Mutating a minibinder against a putative FMN-binding protein

The target is a putative FMN-binding domain-containing protein from Aspergillus.

Target sequence: MDWLILSDNLIGYQPQRINTRLRAHIARQNPQSKAIIDSLKDSNSTSGSQLSQEVMILFTSPHHHYVTPKFYTETKPVTGKVAPTWNYSTVQVYGTATVYFDPDVKETGEFLDKQLRDLSDHCESDIMGFTGEEGREEPWRVDEAPEGYLRVLKRNIVGLSVEVERIEGKVKMSQERKRGDREGVIEGLGRLGTDTAREVARLVRVRGDMRDGHGVGG

Starting binder: MEREVEVEVRDARGNRFVIPLTVDDDDPDSRLVVGEITALLEYEDRRGRRRYAAHDGARLVVRLR

A model of the two together, with the target as the first chain:
């Protein structure tokens, strides 16, 4: 999962560049796909038309955890004014979406062909390391699949293209808590012994140190 | 009119949390659509290199009329 690369490169990003875009596909039979298509048809829009409202694409970090008020070891014993919460991080991509939903329209087929090929090529090279260079394995290519199978697949997905207008991020890692409460969260998560709790504890420390202004205790 | 709505997100373990989303709510018959998508984000990094990010399970959030 490219979450760390995505968040490192994209938080605070200003999309002044003409080639910043998000392309996606959705299973046609999903109720959400049906709702989108029906909305466009109700406005007499064809495949390749824009949704009238801004969309958001939400990416959620795998590093998230429930935080019990029991971890607030400074505040809970003094005032008891504590509540449960979650620690998490997200990236929000905002933009204008174009929908390719009619499989009998040439533009739909062309969009889906390129989206599927570019997605596969990226996953093969960047996730698997199959580049065909420097002794590495050759990538699988979409063109290796039978044409009839690809035709059926493309009829069962809906294409989405988003012209990205802004990217925002949210980090909620107890950085707003008092130092004693943050240390309680770090220690409490560390006792759970899971990889997820350990990584969230690390992020709580990092973000808490940043909030304190000079992050040397890391 | 803009207002804040809450989007529920679930992880693979079924744990859930809520993320606020700002919407323009001028039509009471409109609805918010939230669905999983398979996404490829294409961008240029700070060094000018072409970068891609793939994500299965990204959420599409949109208001429909």
């Amino acid at each position: 999962m490219d979450w760390l690369i995505l968040s490192d490169n994209l938080i605070g990003y200003q999309p002044q560049r003409i080639n910043t875009r998000l392309r996606a596909h959705i299973a046609r039979q999903n109720p959400q796909s049906k709702a989108i298509i029906d909305s466009l048809k109700d406005s007499n829009s064809t495949s390749g038309s824009q949704l009238s409202q801004e969309v958001m694409i939400l990416f959620t970090s795998p590093h998230h955890h429930y935080v019990t008020p029991k971890f607030y070891t400074e505040t809970k014993p003094v005032t008891g004014k504590v509540a449960p919460t979650w620690n998490y991080s997200t990236v929000q991509v905002y933009g204008t979406a174009t929908v390719y939903f009619d499989p009998d329209v040439k533009e739909t087929g062309e969009f889906l062909d390129k989206q599927l090929r570019d997605l596969s090529d990226h996953c093969e090279s960047d996730i698997m390391g199959f580049t065909g260079e420097e002794g590495r394995e050759e990538p699988w290519r979409v063109d290796e699949a039978p044409e009839g199978y690809l035709r059926v697949l493309k009829r069962n997905i809906v294409g989405l293209s988003v012209e990205v207008e802004r990217i925002e991020g949210k980090v909620k890692m107890s950085q707003e808590r008092k130092r004693g409460d943050r240390e309680g969260v770090i220690e409490g998560l560390g006792r759970l012994g899971t990889d997820t709790a350990r990584e969230v504890a690390r992020l709580v420390r990092v973000r808490g140190d940043m909030r304190d202004g000079h992050g040397v205790g890391g | 009119m803009e207002r804040e709505v809450e989007v529920e997100v679930r992880d693979a373990r079924g744990n859930r949390f809520v993320i606020p989303l700002t919407v323009d709510d001028d039509d009471p018959d409109s609805r918010l659509v939230v669905g999983e998508i398979t996404a490829l984000l294409e961008y240029e990094d700070r060094r000018g290199r072409r970068r891609y990010a793939a994500h299965d399970g990204a959420r599409l959030v949109v208001r429909l009329r």

All structures and binding effects here are predictions from modelled interfaces, not measurements.

1. What happens when binder alanine 39 changes to glutamine? Computed binding goes down sharply. The alanine rests against the target's Leu22, whereas the mutant cannot be placed reliably on the target. A longer, polar side chain probably fits poorly in this hydrophobic spot.

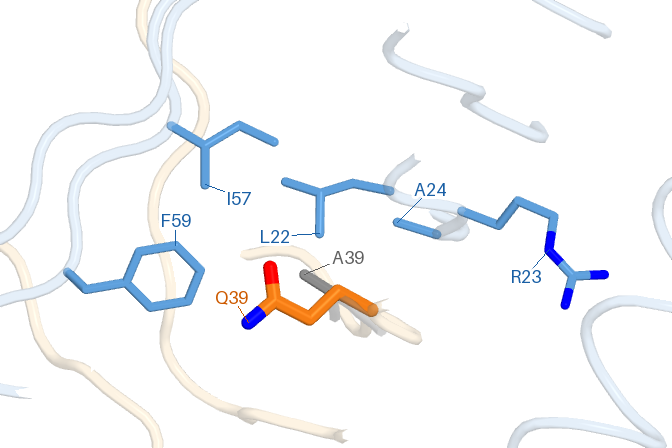
Alanine 39 to glutamine near target Leu22 and Phe59, with the old side chain gray, the new one orange and target residues blue. In every panel, a dashed line is a polar contact in that particular model; some don't hold up in repeat predictions, and the text doesn't count them.

2. How does binder isoleucine 37 to tyrosine fare? It underperforms badly in silico. The isoleucine nestles among the target's Ala24, Ile26 and Ile57, and with tyrosine the binding arrangement becomes uncertain. The ring and its hydroxyl may be too bulky for this aliphatic patch.

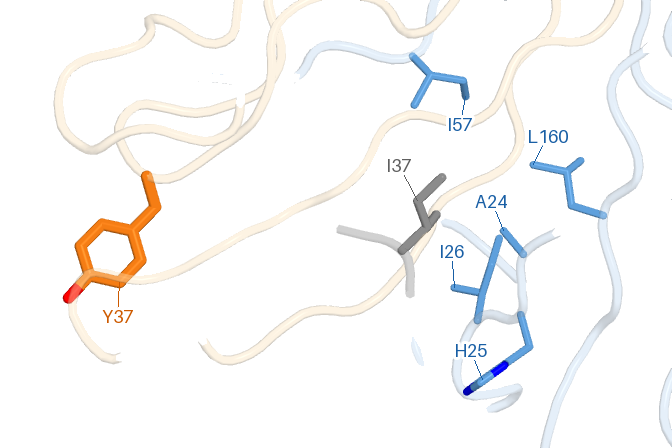
Isoleucine 37 to tyrosine, overlaid on the earlier design's pose, with target Ala24, Ile26 and Ile57.

3. What about binder glutamate 42 to aspartate? The mutation is computed to be strongly unfavorable. Glutamate forms a backbone hydrogen bond with the target's Arg21 and salt bridges with Arg21 and Arg23, but the mutant yields no dependable complex. Aspartate keeps the charge, so its shorter reach or weaker preference for strands may be responsible.

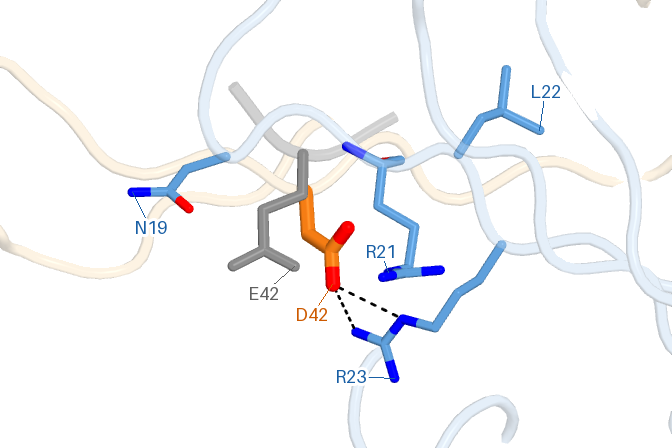
Glutamate 42 to aspartate beside target Arg21 and Arg23.

4. What does binder arginine 51 to asparagine do? Computed binding goes down, and the mutant's placement is uncertain. The arginine has no lasting contact with the target, so the contacts do not explain the loss. The starting design remains the baseline.

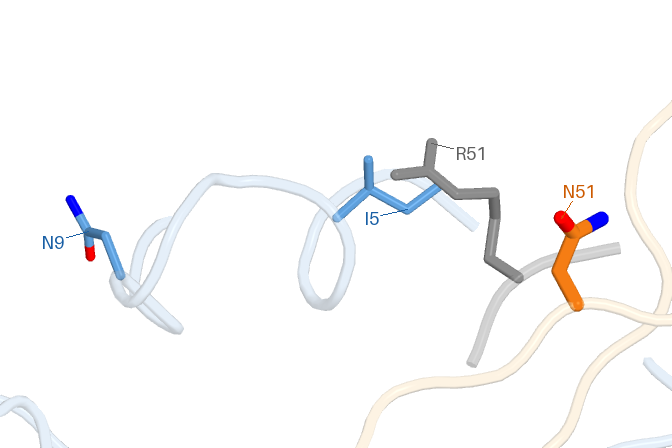
Arginine 51 to asparagine near target Ile5 and Asn9.

5. How does binder glycine 35 to alanine compare? It outperforms the baseline in silico and is carried forward. Glycine only grazes the target's Gln32, while alanine sits against it, and the added methyl may also steady the binder's strand. Elsewhere, binder Ala39 shifts from target Leu22 to Phe59, and binder Glu42 loses its salt bridge to target Arg21.

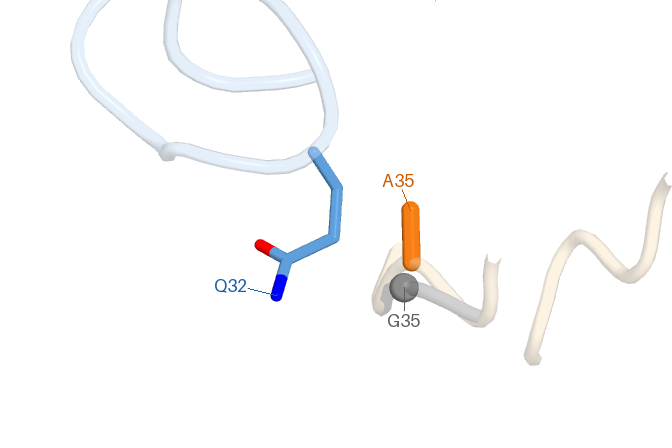
Glycine 35 to alanine beside target Gln32.

6. What follows from binder isoleucine 37 to valine? Computed binding holds roughly level, so the baseline stays. Valine keeps the target's Ala24 and Ile26 but no longer reaches Ile57, and binder Asp11 loses its hydrogen bond to target His64. Together with round 2, this suggests the patch accepts a smaller branched side chain more readily than a large ring.

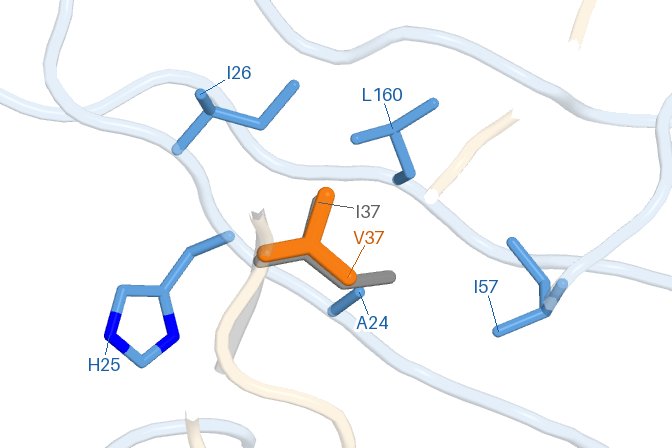
Isoleucine 37 to valine among target Ala24, Ile26 and Ile57.

7. What is the effect of binder phenylalanine 17 to methionine? The two perform about equally in silico, and phenylalanine is kept. Both lie against the target's His64, Trp86 and Tyr88, while the mutant adds contact between binder Leu21 and target Leu58. A flexible hydrophobic chain apparently covers this aromatic surface as well as a ring does.

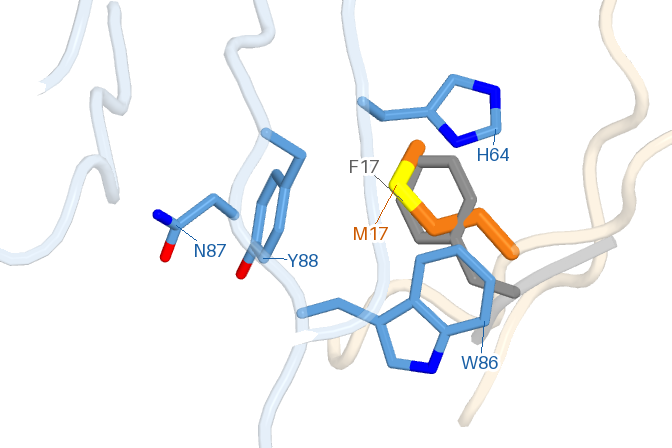
Phenylalanine 17 to methionine with target His64, Trp86 and Tyr88.

8. And binder valine 61 to methionine? This is computed to be neutral and is not adopted. Either residue touches the target's Met56 and hydrogen-bonds to it through the backbone. New contacts from binder Leu21 to target Leu58 and binder Val62 to target Gln53 bring no clear gain.

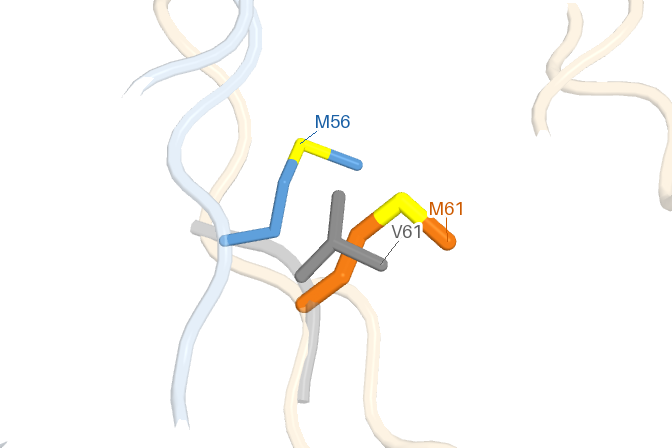
Valine 61 to methionine beside target Met56.

9. How does binder valine 61 to glutamate turn out? Computed binding goes down steeply. Where valine pairs with the target's Met56, glutamate leaves the complex poorly defined. Since methionine is tolerated, the likely problem is a charge against a hydrophobic neighbor, rather than length.

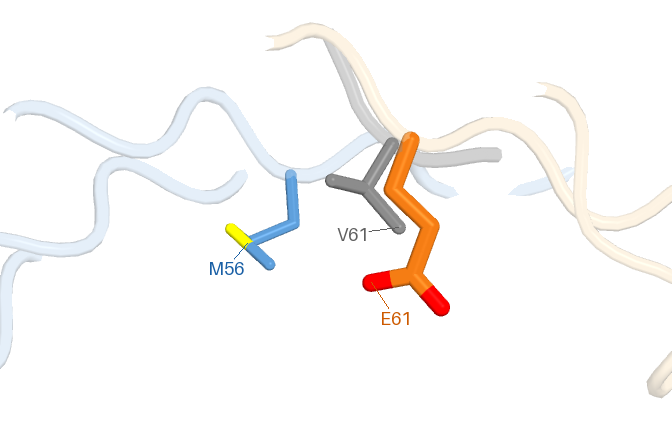
Valine 61 to glutamate beside target Met56.

10. What comes of binder leucine 41 to aspartate? The mutant underperforms the baseline by a wide margin in silico. Leucine fits against the target's Leu10, Thr20 and Leu22, but no trustworthy binding mode emerges with aspartate. The mutation probably both removes hydrophobic contact and buries a charge.

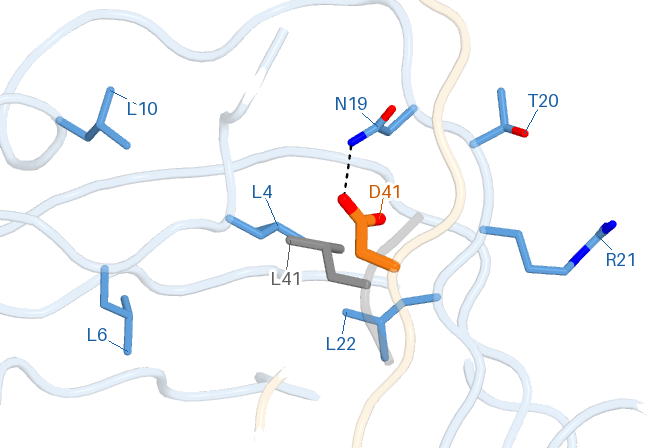
Leucine 41 to aspartate with target Leu10, Thr20 and Leu22.

11. Where does binder asparagine 15 to glutamate lead? Computed binding is essentially unchanged, as is the baseline. Asparagine merely brushes the target's His64, and glutamate makes no persistent contact. This position seems peripheral enough to tolerate a charge.

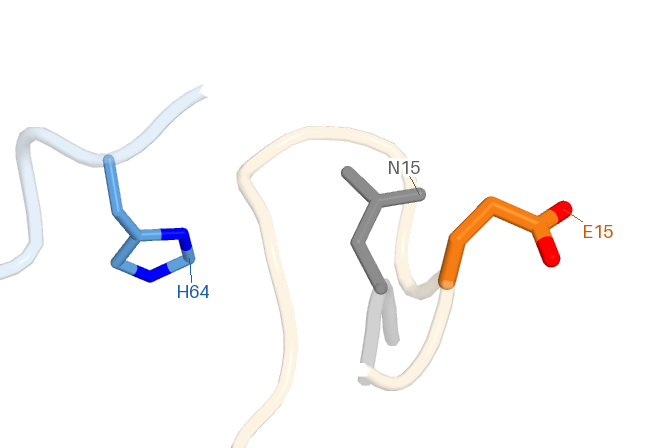
Asparagine 15 to glutamate near target His64.

12. What does binder arginine 59 to tyrosine bring? It roughly ties the baseline in silico and is set aside. Both residues make a backbone hydrogen bond with the target's Leu58. Binder Glu4 gains a salt bridge to target Lys170, and binder Glu6 hydrogen-bonds to target Tyr88. These gains may be offset as binder Asp11, Phe17 and Leu21 lose contacts with target His64, Tyr88 and Met56, respectively.

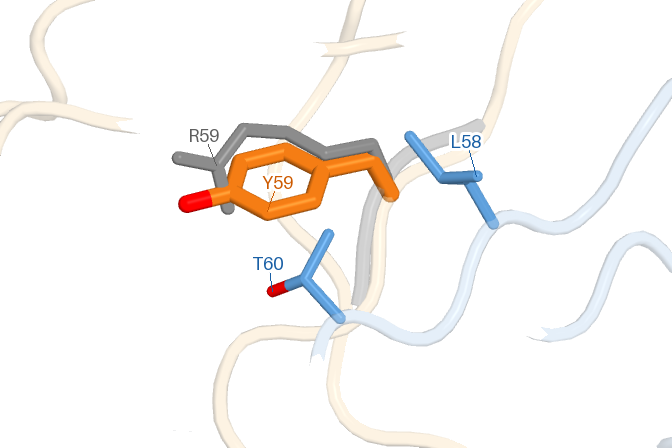
Arginine 59 to tyrosine near target Leu58 and Thr60.

13. How does binder leucine 21 to valine perform? Computed binding goes up, and this becomes the baseline. Leucine touches the target's Met56, whereas valine touches both Met56 and Leu58, and binder Thr22 gains a backbone hydrogen bond to target Tyr94. The compact, strand-favoring valine may seat this strand better, even though binder Asp11 loses its hydrogen bond to target His64 and binder Leu40 leaves target His122.

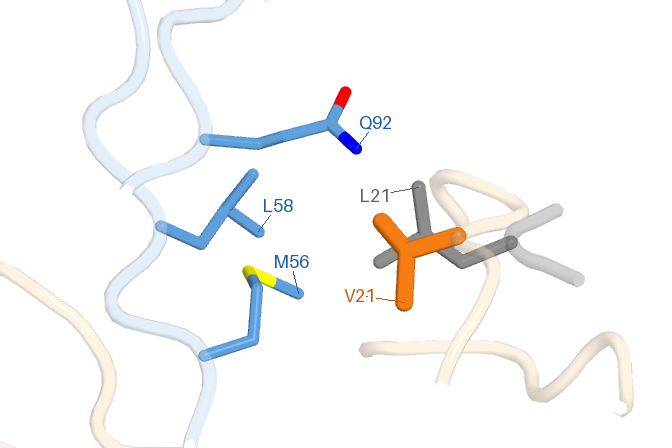
Leucine 21 to valine with target Met56 and Leu58.

14. What results from binder arginine 59 to leucine? It is computed to be unfavorable, so arginine stays. Leucine keeps the backbone bond to the target's Leu58 and adds side-chain contact there. Binder Phe17, Ile19 and Leu40 also gain contacts, but binder Val7 and Val21 lose Leu58, and the bond from binder Thr22 to target Tyr94 disappears. Tyrosine is tolerated on the earlier baseline, so displacement of these neighbors seems a likelier cause than the lost charge.

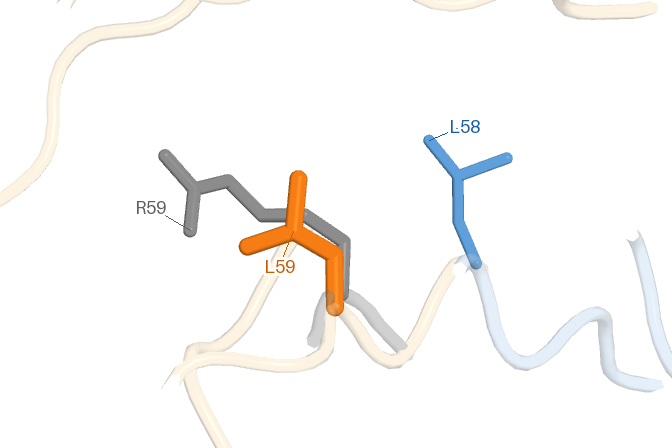
Arginine 59 to leucine beside target Leu58.

15. What happens with binder aspartate 24 to arginine? The mutation is computed to be favorable and is kept. Aspartate lies near the target's similarly charged Glu54, so removing that repulsion may help. However, arginine lies near the target's positive Arg166, and binder Arg50 loses its packing against target Asn19, so the contacts do not fully explain the gain.

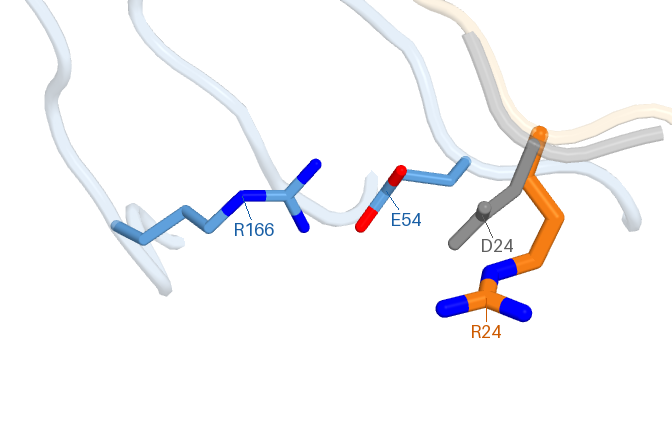
Aspartate 24 to arginine with target Glu54 and Arg166.

The best design combines glycine 35 to alanine, leucine 21 to valine and aspartate 24 to arginine. It far outperforms the start in silico, with a confidently predicted interface.

Final binder: MEREVEVEVRDARGNRFVIPVTVRDDDPDSRLVVAEITALLEYEDRRGRRRYAAHDGARLVVRLR

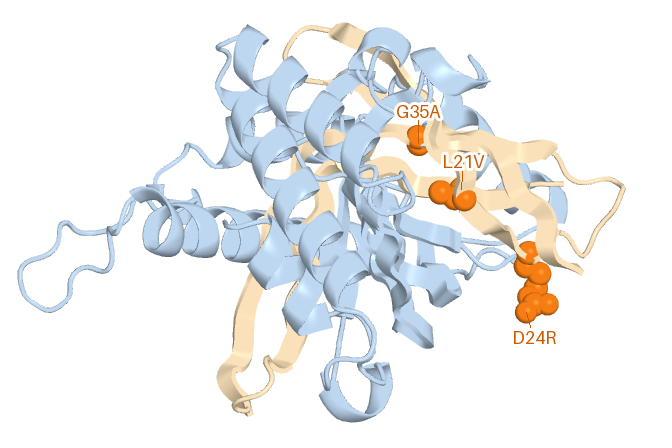
The final complex, with the target pale blue, the binder pale orange and side chains that differ from the start as orange spheres.

What does this target want from a binder? The predictions favor strands that pair with its own: binder Thr38, Leu40 and Glu42 bond to the backbone of target His25, Arg23 and Arg21, while binder Arg59 and Val61 pair with target Leu58 and Met56. Hydrophobic binder residues accompany this pairing, including Leu60 and Leu64, neither of which is mutated here.

On the binder, the predictions favor alanine at 35 and 39, isoleucine or valine at 37, leucine at 41, valine at 21, valine or methionine at 61, and phenylalanine or methionine at 17. They also favor glutamate at 42, facing target Arg23, and arginine at 24 and 51 for less certain reasons. They argue against acidic residues at 41 and 61, tyrosine at 37, glutamine at 39, aspartate at 42, asparagine at 51 and leucine at 59.